# Side-chain requirements of an antibody interface with a DUF488 domain-containing protein

A surface that mixes acidic, basic and aromatic side chains poses a problem of compensation: polar groups that lose water on binding need new partners, while rings need closely fitting nonpolar cover. The site considered here, formed by helices and loops of a DUF488 domain-containing protein, presents this problem to an antibody Fv.

The target sequence is MADADEHETAEVDESGDVVGDEGADGDTGTLTDTYVAAIQHELVDLPPETTRVGVVRQPTRWFHGAVDENRPELGPPTDLLESFRQREEDMKMRGLCEEGAHNAAWDEVEFEEAYREHLEESADAQAALEDLESRLAEGESLALVCYENTEKKRCHRTVLREVLSERSP

The starting Fv is VH: EVQLVESGGGLVKPGGSLKLSCTASGFTFSHYNMSWVRQTPEKRLEWVAFIFNNGSKTYYPDTVKGRFTISRDNAENTLYLQMSSLKSEDTAIYYCARIPFYDSDYWGLGTTLTVSS VL: DIQMTQSPSSLSASLGGRVTITCKASQDVFYNVAWYQHKPGKGPRLLIHYASSLQPGIPSRFSGSGSGRDYSFSISNLEPEDVATYYCLQYGDQFSFGAGTKLELK

This is the structural model for those sequences.
Amino acid sequence: MADADEHETAEVDESGDVVGDEGADGDTGTLTDTYVAAIQHELVDLPPETTRVGVVRQPTRWFHGAVDENRPELGPPTDLLESFRQREEDMKMRGLCEEGAHNAAWDEVEFEEAYREHLEESADAQAALEDLESRLAEGESLALVCYENTEKKRCHRTVLREVLSERSP
Amino acid sequence: EVQLVESGGGLVKPGGSLKLSCTASGFTFSHYNMSWVRQTPEKRLEWVAFIFNNGSKTYYPDTVKGRFTISRDNAENTLYLQMSSLKSEDTAIYYCARIPFYDSDYWGLGTTLTVSS
Amino acid sequence: DIQMTQSPSSLSASLGGRVTITCKASQDVFYNVAWYQHKPGKGPRLLIHYASSLQPGIPSRFSGSGSGRDYSFSISNLEPEDVATYYCLQYGDQFSFGAGTKLELK
């Protein structure tokens, strides 16, 4: 029988578990992601009361005005970013377009794999992940924010969202 | 259409004060950080002030810190630059600018301040 | 304050040619470099942000590159409309412009 009380249920099998709300209950917060320009040009409607969490290692001063907080430990390590940018520049010099060069460099340096390793091995990153998981479990809605429009370019923000989702029920 | 219109420039003696205004239209002003940038007679561009979209923080280079104050009124879509203790080195064209870097930037046409002894 | 040393201060090149302008920052700016075109009587025009990202509507003959403290900007296939002064800007920690490069056609 479906549980009558959502607060007590529902350690669930596969009966159509809902993205962003599952779990034991109380309302789990919603996890989403976006980029700074989408917020400023109203291209995205964030859930009400959403905390904007920047995930940029080297934020500019103006980035801080677009988010409620920034967790630099959840940004890519500097050496990974440098390797990626070098390959991206090489590919642009060979004639690839902006998005093509970005995504090819991402694949060539194995960016996703290296970024996941950073998240697993960094104590500061692990502490930040635990903090965000806790806040989601207590009902806070979060939006992960960086610069890249992920419709066109791969970004660590997508990987981080996956990692947080994997760590939640 | 995005527009930034500066006003309030003029001729001021050294030691004087002047307040510049910039009226914004064609975009949601309260979403954007804003800057004042000046072009000197030697054609150098110099940043002089920056303010967050909500007005919570402001930043200045050492050359104007303590003499210039940037502020904004989001209800009136207006950016301000209060300048005091003006020096001849402050003579310039002053631009109001929206410079997001992840999207299109916009600059006004500028207003001229002349500080003459 | 971060200083941006831009060179050359002026240059002259032929139609259809290529020019390169450089900026060196006094410390690492982590790709937070923009390139501007400025013509008399108009506001500056952003061409490139984040060292190498071309603004929408800007022709692909404009390009930027660099890392750390060293950044470059190039124009290929020069056209008469490219006559202007060009500036680099770092925006990682506050803002600092280079001194500018005046481009003329021969």

Heavy- and light-chain residues carry the prefixes H: and L:, and target residues carry none; numbering is sequential along each chain and follows no antibody scheme. All structures and binding outcomes described here come from computation, and none has been measured. Each step applies one or more replacements to the template, the best design found so far.

## CDR-L3 and the surrounding aromatic contacts

Step 1 introduces L:D93N at a CDR-L3 aspartate that forms a salt bridge with R61. The replacement is predicted to be strongly deleterious, and the template is retained. The variant cannot be placed reliably on the target. Because asparagine preserves the size of aspartate but removes its charge, loss of the ion pair is the likely cause.

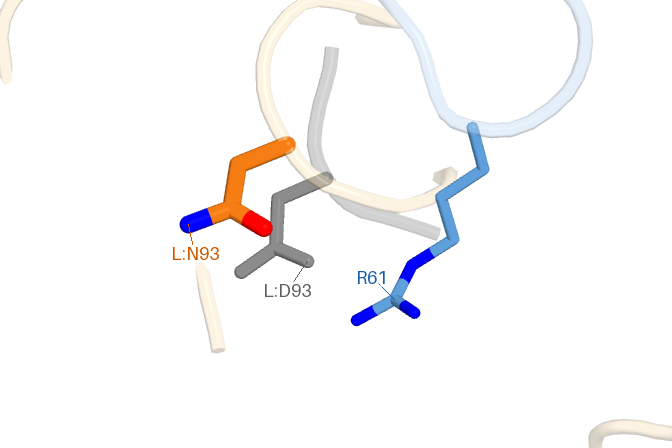
L:D93N is overlaid on the template pose, with the old side chain in gray, the new one in orange and target residue R61 in blue. Only one of the repeated predictions is pictured each time, with dashes for its possible hydrogen bonds; the text follows the consensus of the predictions, so the two can differ.

Step 2 combines L:Y50W and L:A51Y in CDR-L2. The original tyrosine lies against R85 and hydrogen-bonds to it through its own backbone, while the alanine only grazes that arginine. Predicted binding is greatly reduced, and the pair is discarded. No dependable complex emerges; enlarging two adjacent residues may crowd the target helix, although their effects cannot be separated.

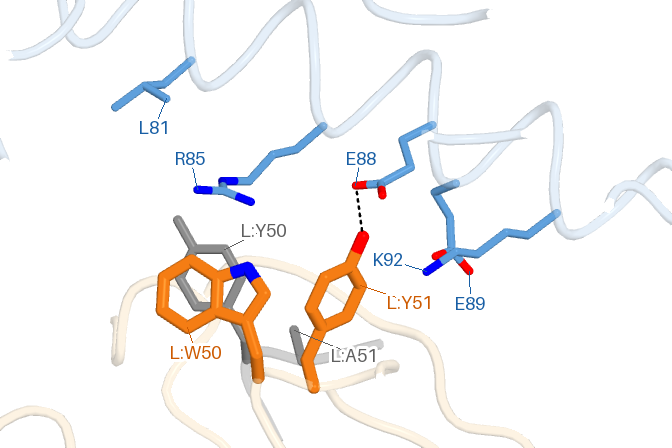
L:Y50W and L:A51Y are shown with target residues L81, R85, E88, E89 and K92.

In step 3, H:H31T and H:F52T alter CDR-H1 and CDR-H2. The histidine touches Q40 and E42 and hydrogen-bonds to the Q40 backbone; the phenylalanine rests against R61, H64 and G65. Together they are predicted to be deleterious, though less severely than the earlier replacements, and are not kept. The variant's orientation is uncertain, but threonine is plausibly too short to cover the surface reached by either ring.

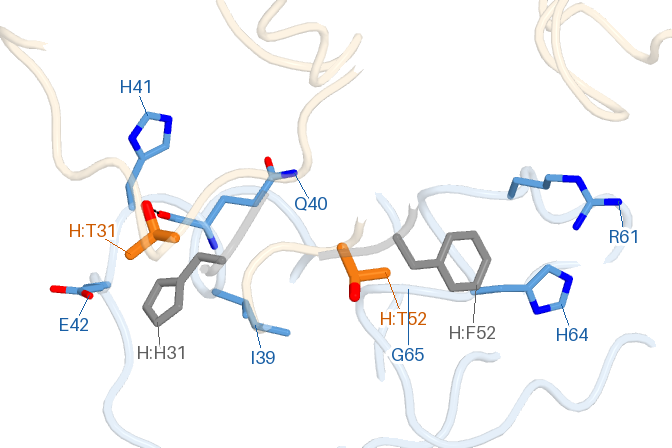
H:H31T and H:F52T appear with target residues Q40, H41, E42, R61, H64 and G65.

Step 4 comprises H:Y32L, L:Y31N and L:D93F. In the template, H:Y32 contacts Q40 and hydrogen-bonds to H41, L:Y31 lies against R85, and L:D93 pairs with R61. Predicted binding is sharply reduced, so the template stands. There is no trustworthy pose to inspect. Losing the charge at L:93 might suffice, as in step 1, but removing the tyrosines may also contribute.

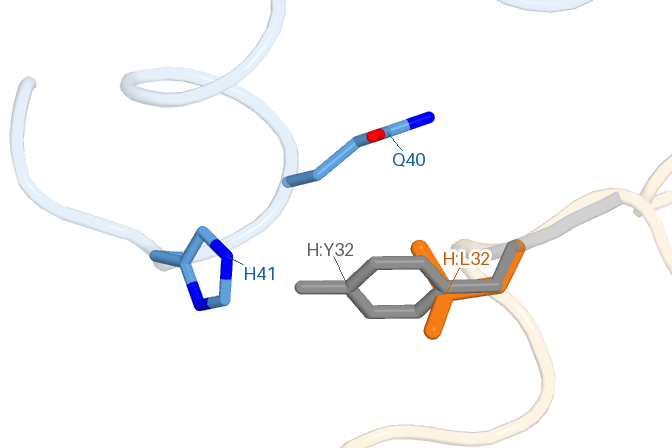
H:Y32L is superimposed on the template pose beside target residues Q40 and H41.

Step 5 pairs H:F101W, at a CDR-H3 residue touching W62, with L:D93Q, at the partner of R61. The combination is predicted to be highly deleterious and is dropped. Its contacts remain unresolved. Glutamine can hydrogen-bond but is uncharged, which fits a requirement for an acid at L:93, although the larger heavy-chain ring could carry its own penalty.

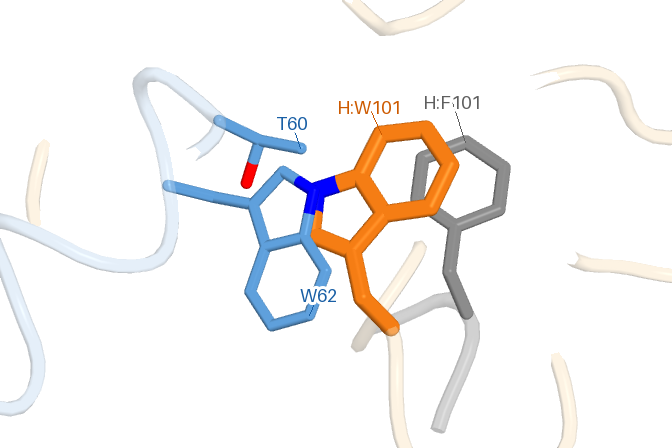
H:F101W is laid onto the template pose near target residues T60 and W62.

Step 6 makes the replacements H:Y59I, L:Y50P and L:S53A. The original residues respectively contact R61, engage R85 through packing and a backbone hydrogen bond, and hydrogen-bond to E98. A large reduction in predicted binding leaves the template in place. No credible geometry is obtained. Proline lacks an amide hydrogen and constrains the loop, alanine lacks a hydroxyl, and isoleucine offers arginine no aromatic face; any of these could matter.

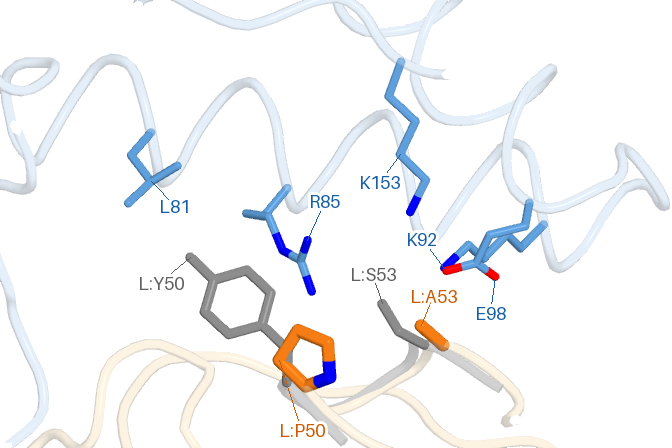
L:Y50P and L:S53A are overlaid on the template pose with target residues L81, R85, K92, E98 and K153.

Step 7 introduces H:Y32R, where tyrosine meets Q40 and H41, and H:F52E, where phenylalanine covers R61, H64 and G65. This pair is predicted to be strongly deleterious and is set aside. The variant has no well-defined binding mode. Although glutamate could in principle pair with R61, placing charges at two packing positions probably costs more in desolvation and lost contact than it returns.

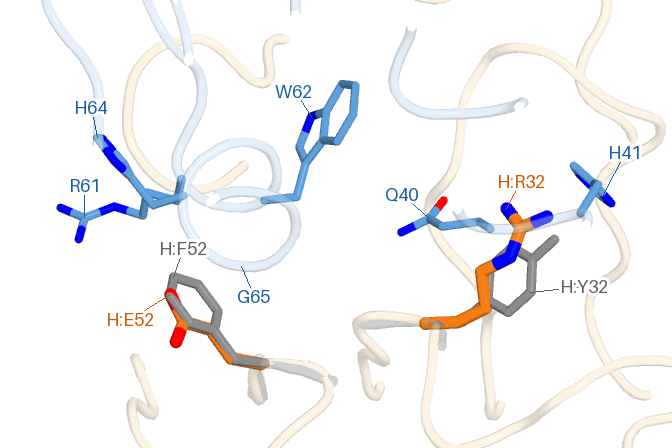
H:Y32R and H:F52E are drawn on the template pose with target residues Q40, H41, R61, W62, H64 and G65.

## The segment from Q58 to W62

Step 8 is the single replacement L:G92L, at a CDR-L3 glycine in marginal contact with P59, T60 and R61. Predicted binding is greatly improved, and the variant becomes the template. The leucine settles against T60, and its backbone forms a hydrogen bond with the backbone of R61. It probably fills unused space while restricting a flexible loop to a suitable conformation.

The Fv also shifts on the target. H:H31 gains packing against H41 and a hydrogen bond to its backbone, and H:F52 reaches A66 while leaving R61. H:Y32 loses its hydrogen bond to H41, and H:Y102 its contact with W62. The predicted gain therefore belongs to one replacement, but its mechanism need not be wholly local.

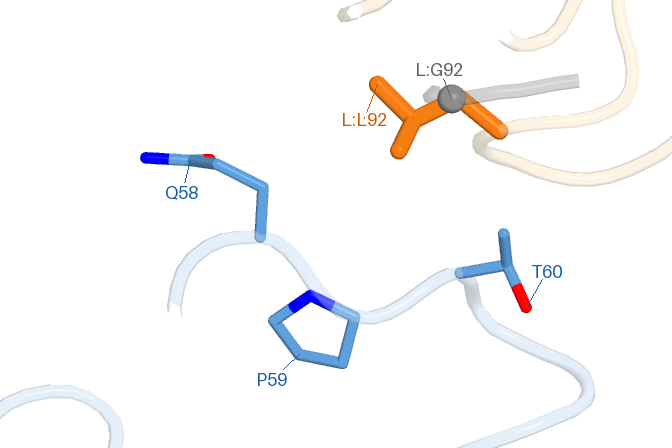
L:G92L is shown beside target residues Q58, P59 and T60.

Step 9 combines L:A51S and L:Q94S, at residues that only brush the target: the alanine at R85, the glutamine at R61 and W62. The pair is predicted to be beneficial and joins the template. Both serines remain peripheral, L:S51 near R85 and E89 and L:S94 near W62. Elsewhere, H:F101 gains contact with V36, and L:N32 meets T60 as it does in the starting design. The serines' own contacts do not explain the result, which may reflect subtle loop adjustment.

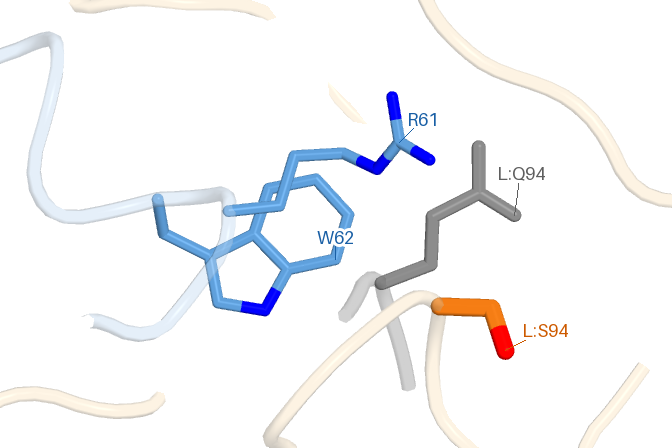
L:Q94S appears with target residues R61 and W62.

## CDR-L1 and contacts across the two chains

Step 10 introduces H:Y59R and L:F30Y. The heavy-chain tyrosine now lies against both R61 and W62, and the CDR-L1 phenylalanine against Q58. Predicted binding is severely reduced, and the template is unchanged. The complex cannot be modelled with confidence. An arginine beside R61 could introduce repulsion while removing aromatic packing, but this step alone cannot assign the loss.

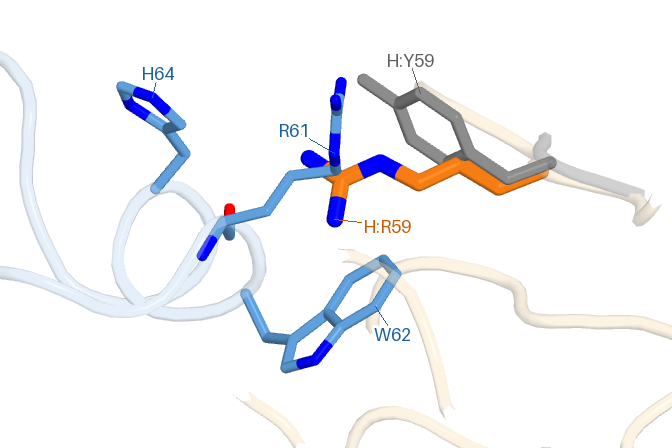
H:Y59R is superimposed on the template pose near target residues R61, W62 and H64.

Step 11 combines L:F30Y with L:Y31W and L:H49D. The original aromatic residues touch Q58 and R85 respectively, whereas the framework histidine makes no persistent target contact. Predicted binding is improved, and all three replacements are carried forward. L:Y30 still meets Q58, L:W31 spans L81, E82 and R85, and L:D49 has no stable partner on the target. Broader coverage of the helix by the indole is a plausible explanation, although no variant isolates it. The tolerance of L:F30Y here also points to H:Y59R as the likelier liability in step 10.

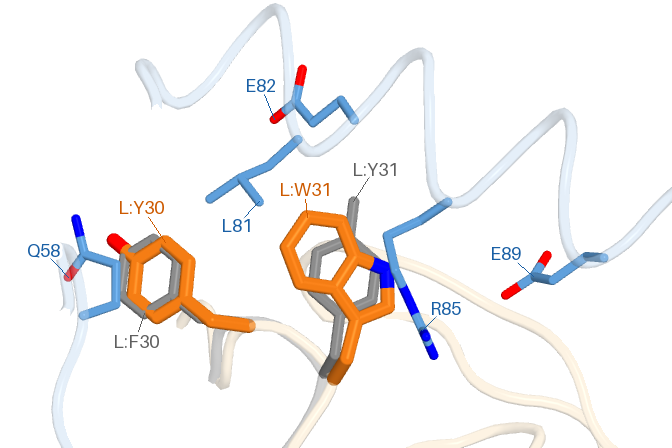
L:Y31W and L:F30Y are shown with target residues Q58, L81, E82, R85 and E89.

Step 12 comprises H:Y32F, L:Y30V and L:Y91F. These tyrosines rest against H41, Q58 and T60 respectively, and the backbone of L:Y91 also hydrogen-bonds to W62. The set is predicted to be strongly deleterious and is rejected. Without a reliable structure, the cause remains open. Valine may fail to reach Q58, or the hydroxyls removed at the other positions may matter in ways that the target contacts do not reveal.

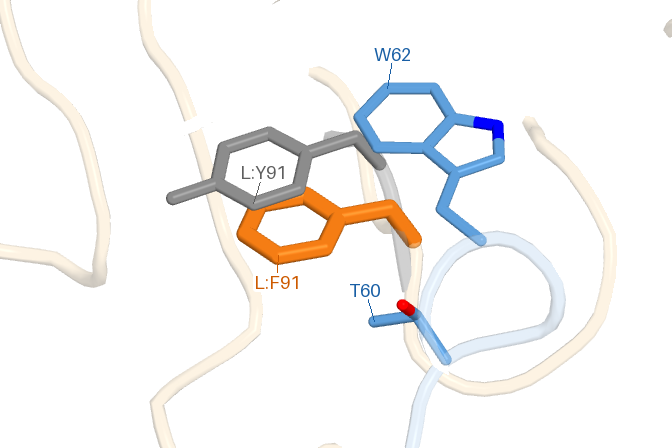
L:Y91F is drawn with target residues T60 and W62.

## CDR-L3 and CDR-H2 around R61 and W62

Step 13 applies L:D93N to the current template, in which the aspartate still pairs with R61. Predicted binding is greatly reduced, so aspartate is retained. The Fv adopts a different pose, with the asparagine hydrogen-bonded to the backbone of N70. Agreement with step 1 suggests that the salt bridge helps to orient the Fv, and that the intervening replacements cannot compensate for its loss.

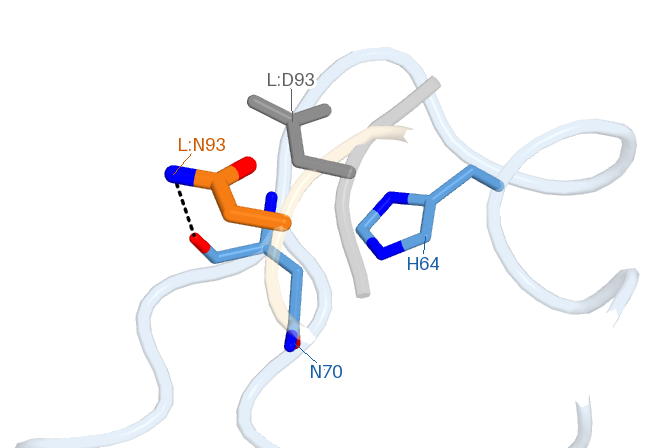
L:D93N is shown near target residues H64 and N70, with the template laid onto the variant's pose.

Step 14 pairs H:F52Y, at a ring now resting on G65, with L:F95G, at a CDR-L3 ring touching W62. The combination is predicted to be highly deleterious and is not adopted. The tyrosine preserves contact with G65, but the glycine makes no lasting contact. Both the L:Y91 backbone hydrogen bond to W62 and the L:D93 salt bridge disappear. These losses cluster in CDR-L3, suggesting that glycine loosens the loop, although a contribution from H:F52Y cannot be excluded.

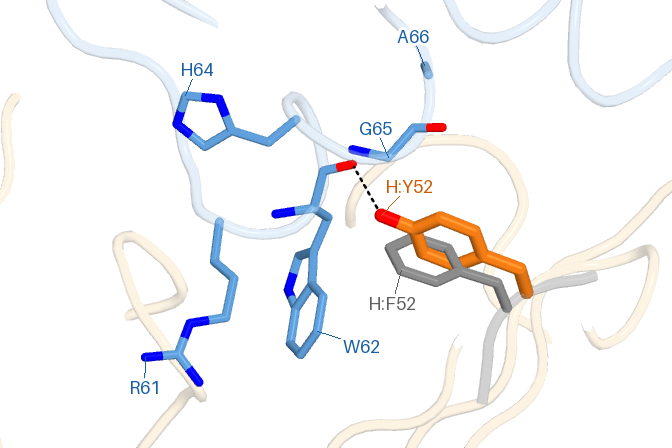
H:F52Y appears with target residues R61, W62, H64, G65 and A66.

## The interface as a whole

The best design is the template established in step 11. It carries L:F30Y, L:Y31W, L:H49D, L:A51S, L:G92L and L:Q94S, with an unaltered heavy chain. Its predicted binding is greatly improved over the start, and its interface is modelled with confidence.

Its sequence is VH: EVQLVESGGGLVKPGGSLKLSCTASGFTFSHYNMSWVRQTPEKRLEWVAFIFNNGSKTYYPDTVKGRFTISRDNAENTLYLQMSSLKSEDTAIYYCARIPFYDSDYWGLGTTLTVSS VL: DIQMTQSPSSLSASLGGRVTITCKASQDVYWNVAWYQHKPGKGPRLLIDYSSSLQPGIPSRFSGSGSGRDYSFSISNLEPEDVATYYCLQYLDSFSFGAGTKLELK

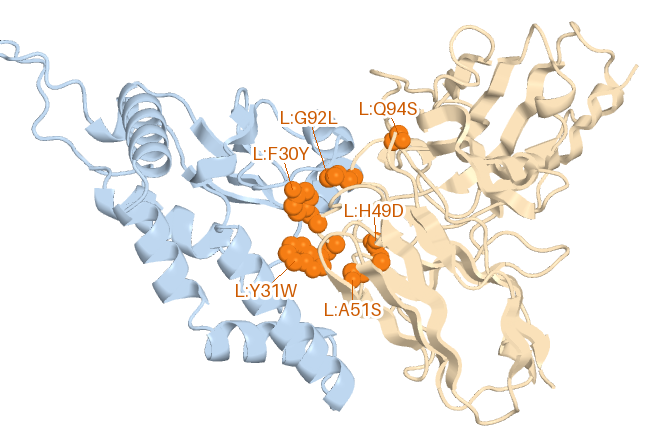
The final complex is shown with the target in pale blue, the Fv in pale orange and the side chains that differ from the start as orange spheres.

The predictions favor an interface centred on T60, R61 and W62. An aspartate at L:93 to pair with R61 and a leucine at L:92 to cover T60 have the clearest support, since single replacements test both. W62 is surrounded by aromatic residues at H:47, H:50, H:59, H:101 and L:95, while L:Y91 adds packing on T60 and a backbone hydrogen bond to W62.

On one flank, the favored design engages H41 through H:H31, H:Y32 and H:D103. On the other, it presents a ring at L:30 to Q58, tryptophan at L:31 to the R85 helix, and serines at L:52 and L:53 to R85, K92 and E98. The predictions argue most directly against neutralizing L:93. With less certainty, because the replacements occur in combination, they also disfavor charges at H:32, H:52 or H:59, added bulk at L:50 and L:51, proline at L:50, and exchanging interfacial rings for small residues.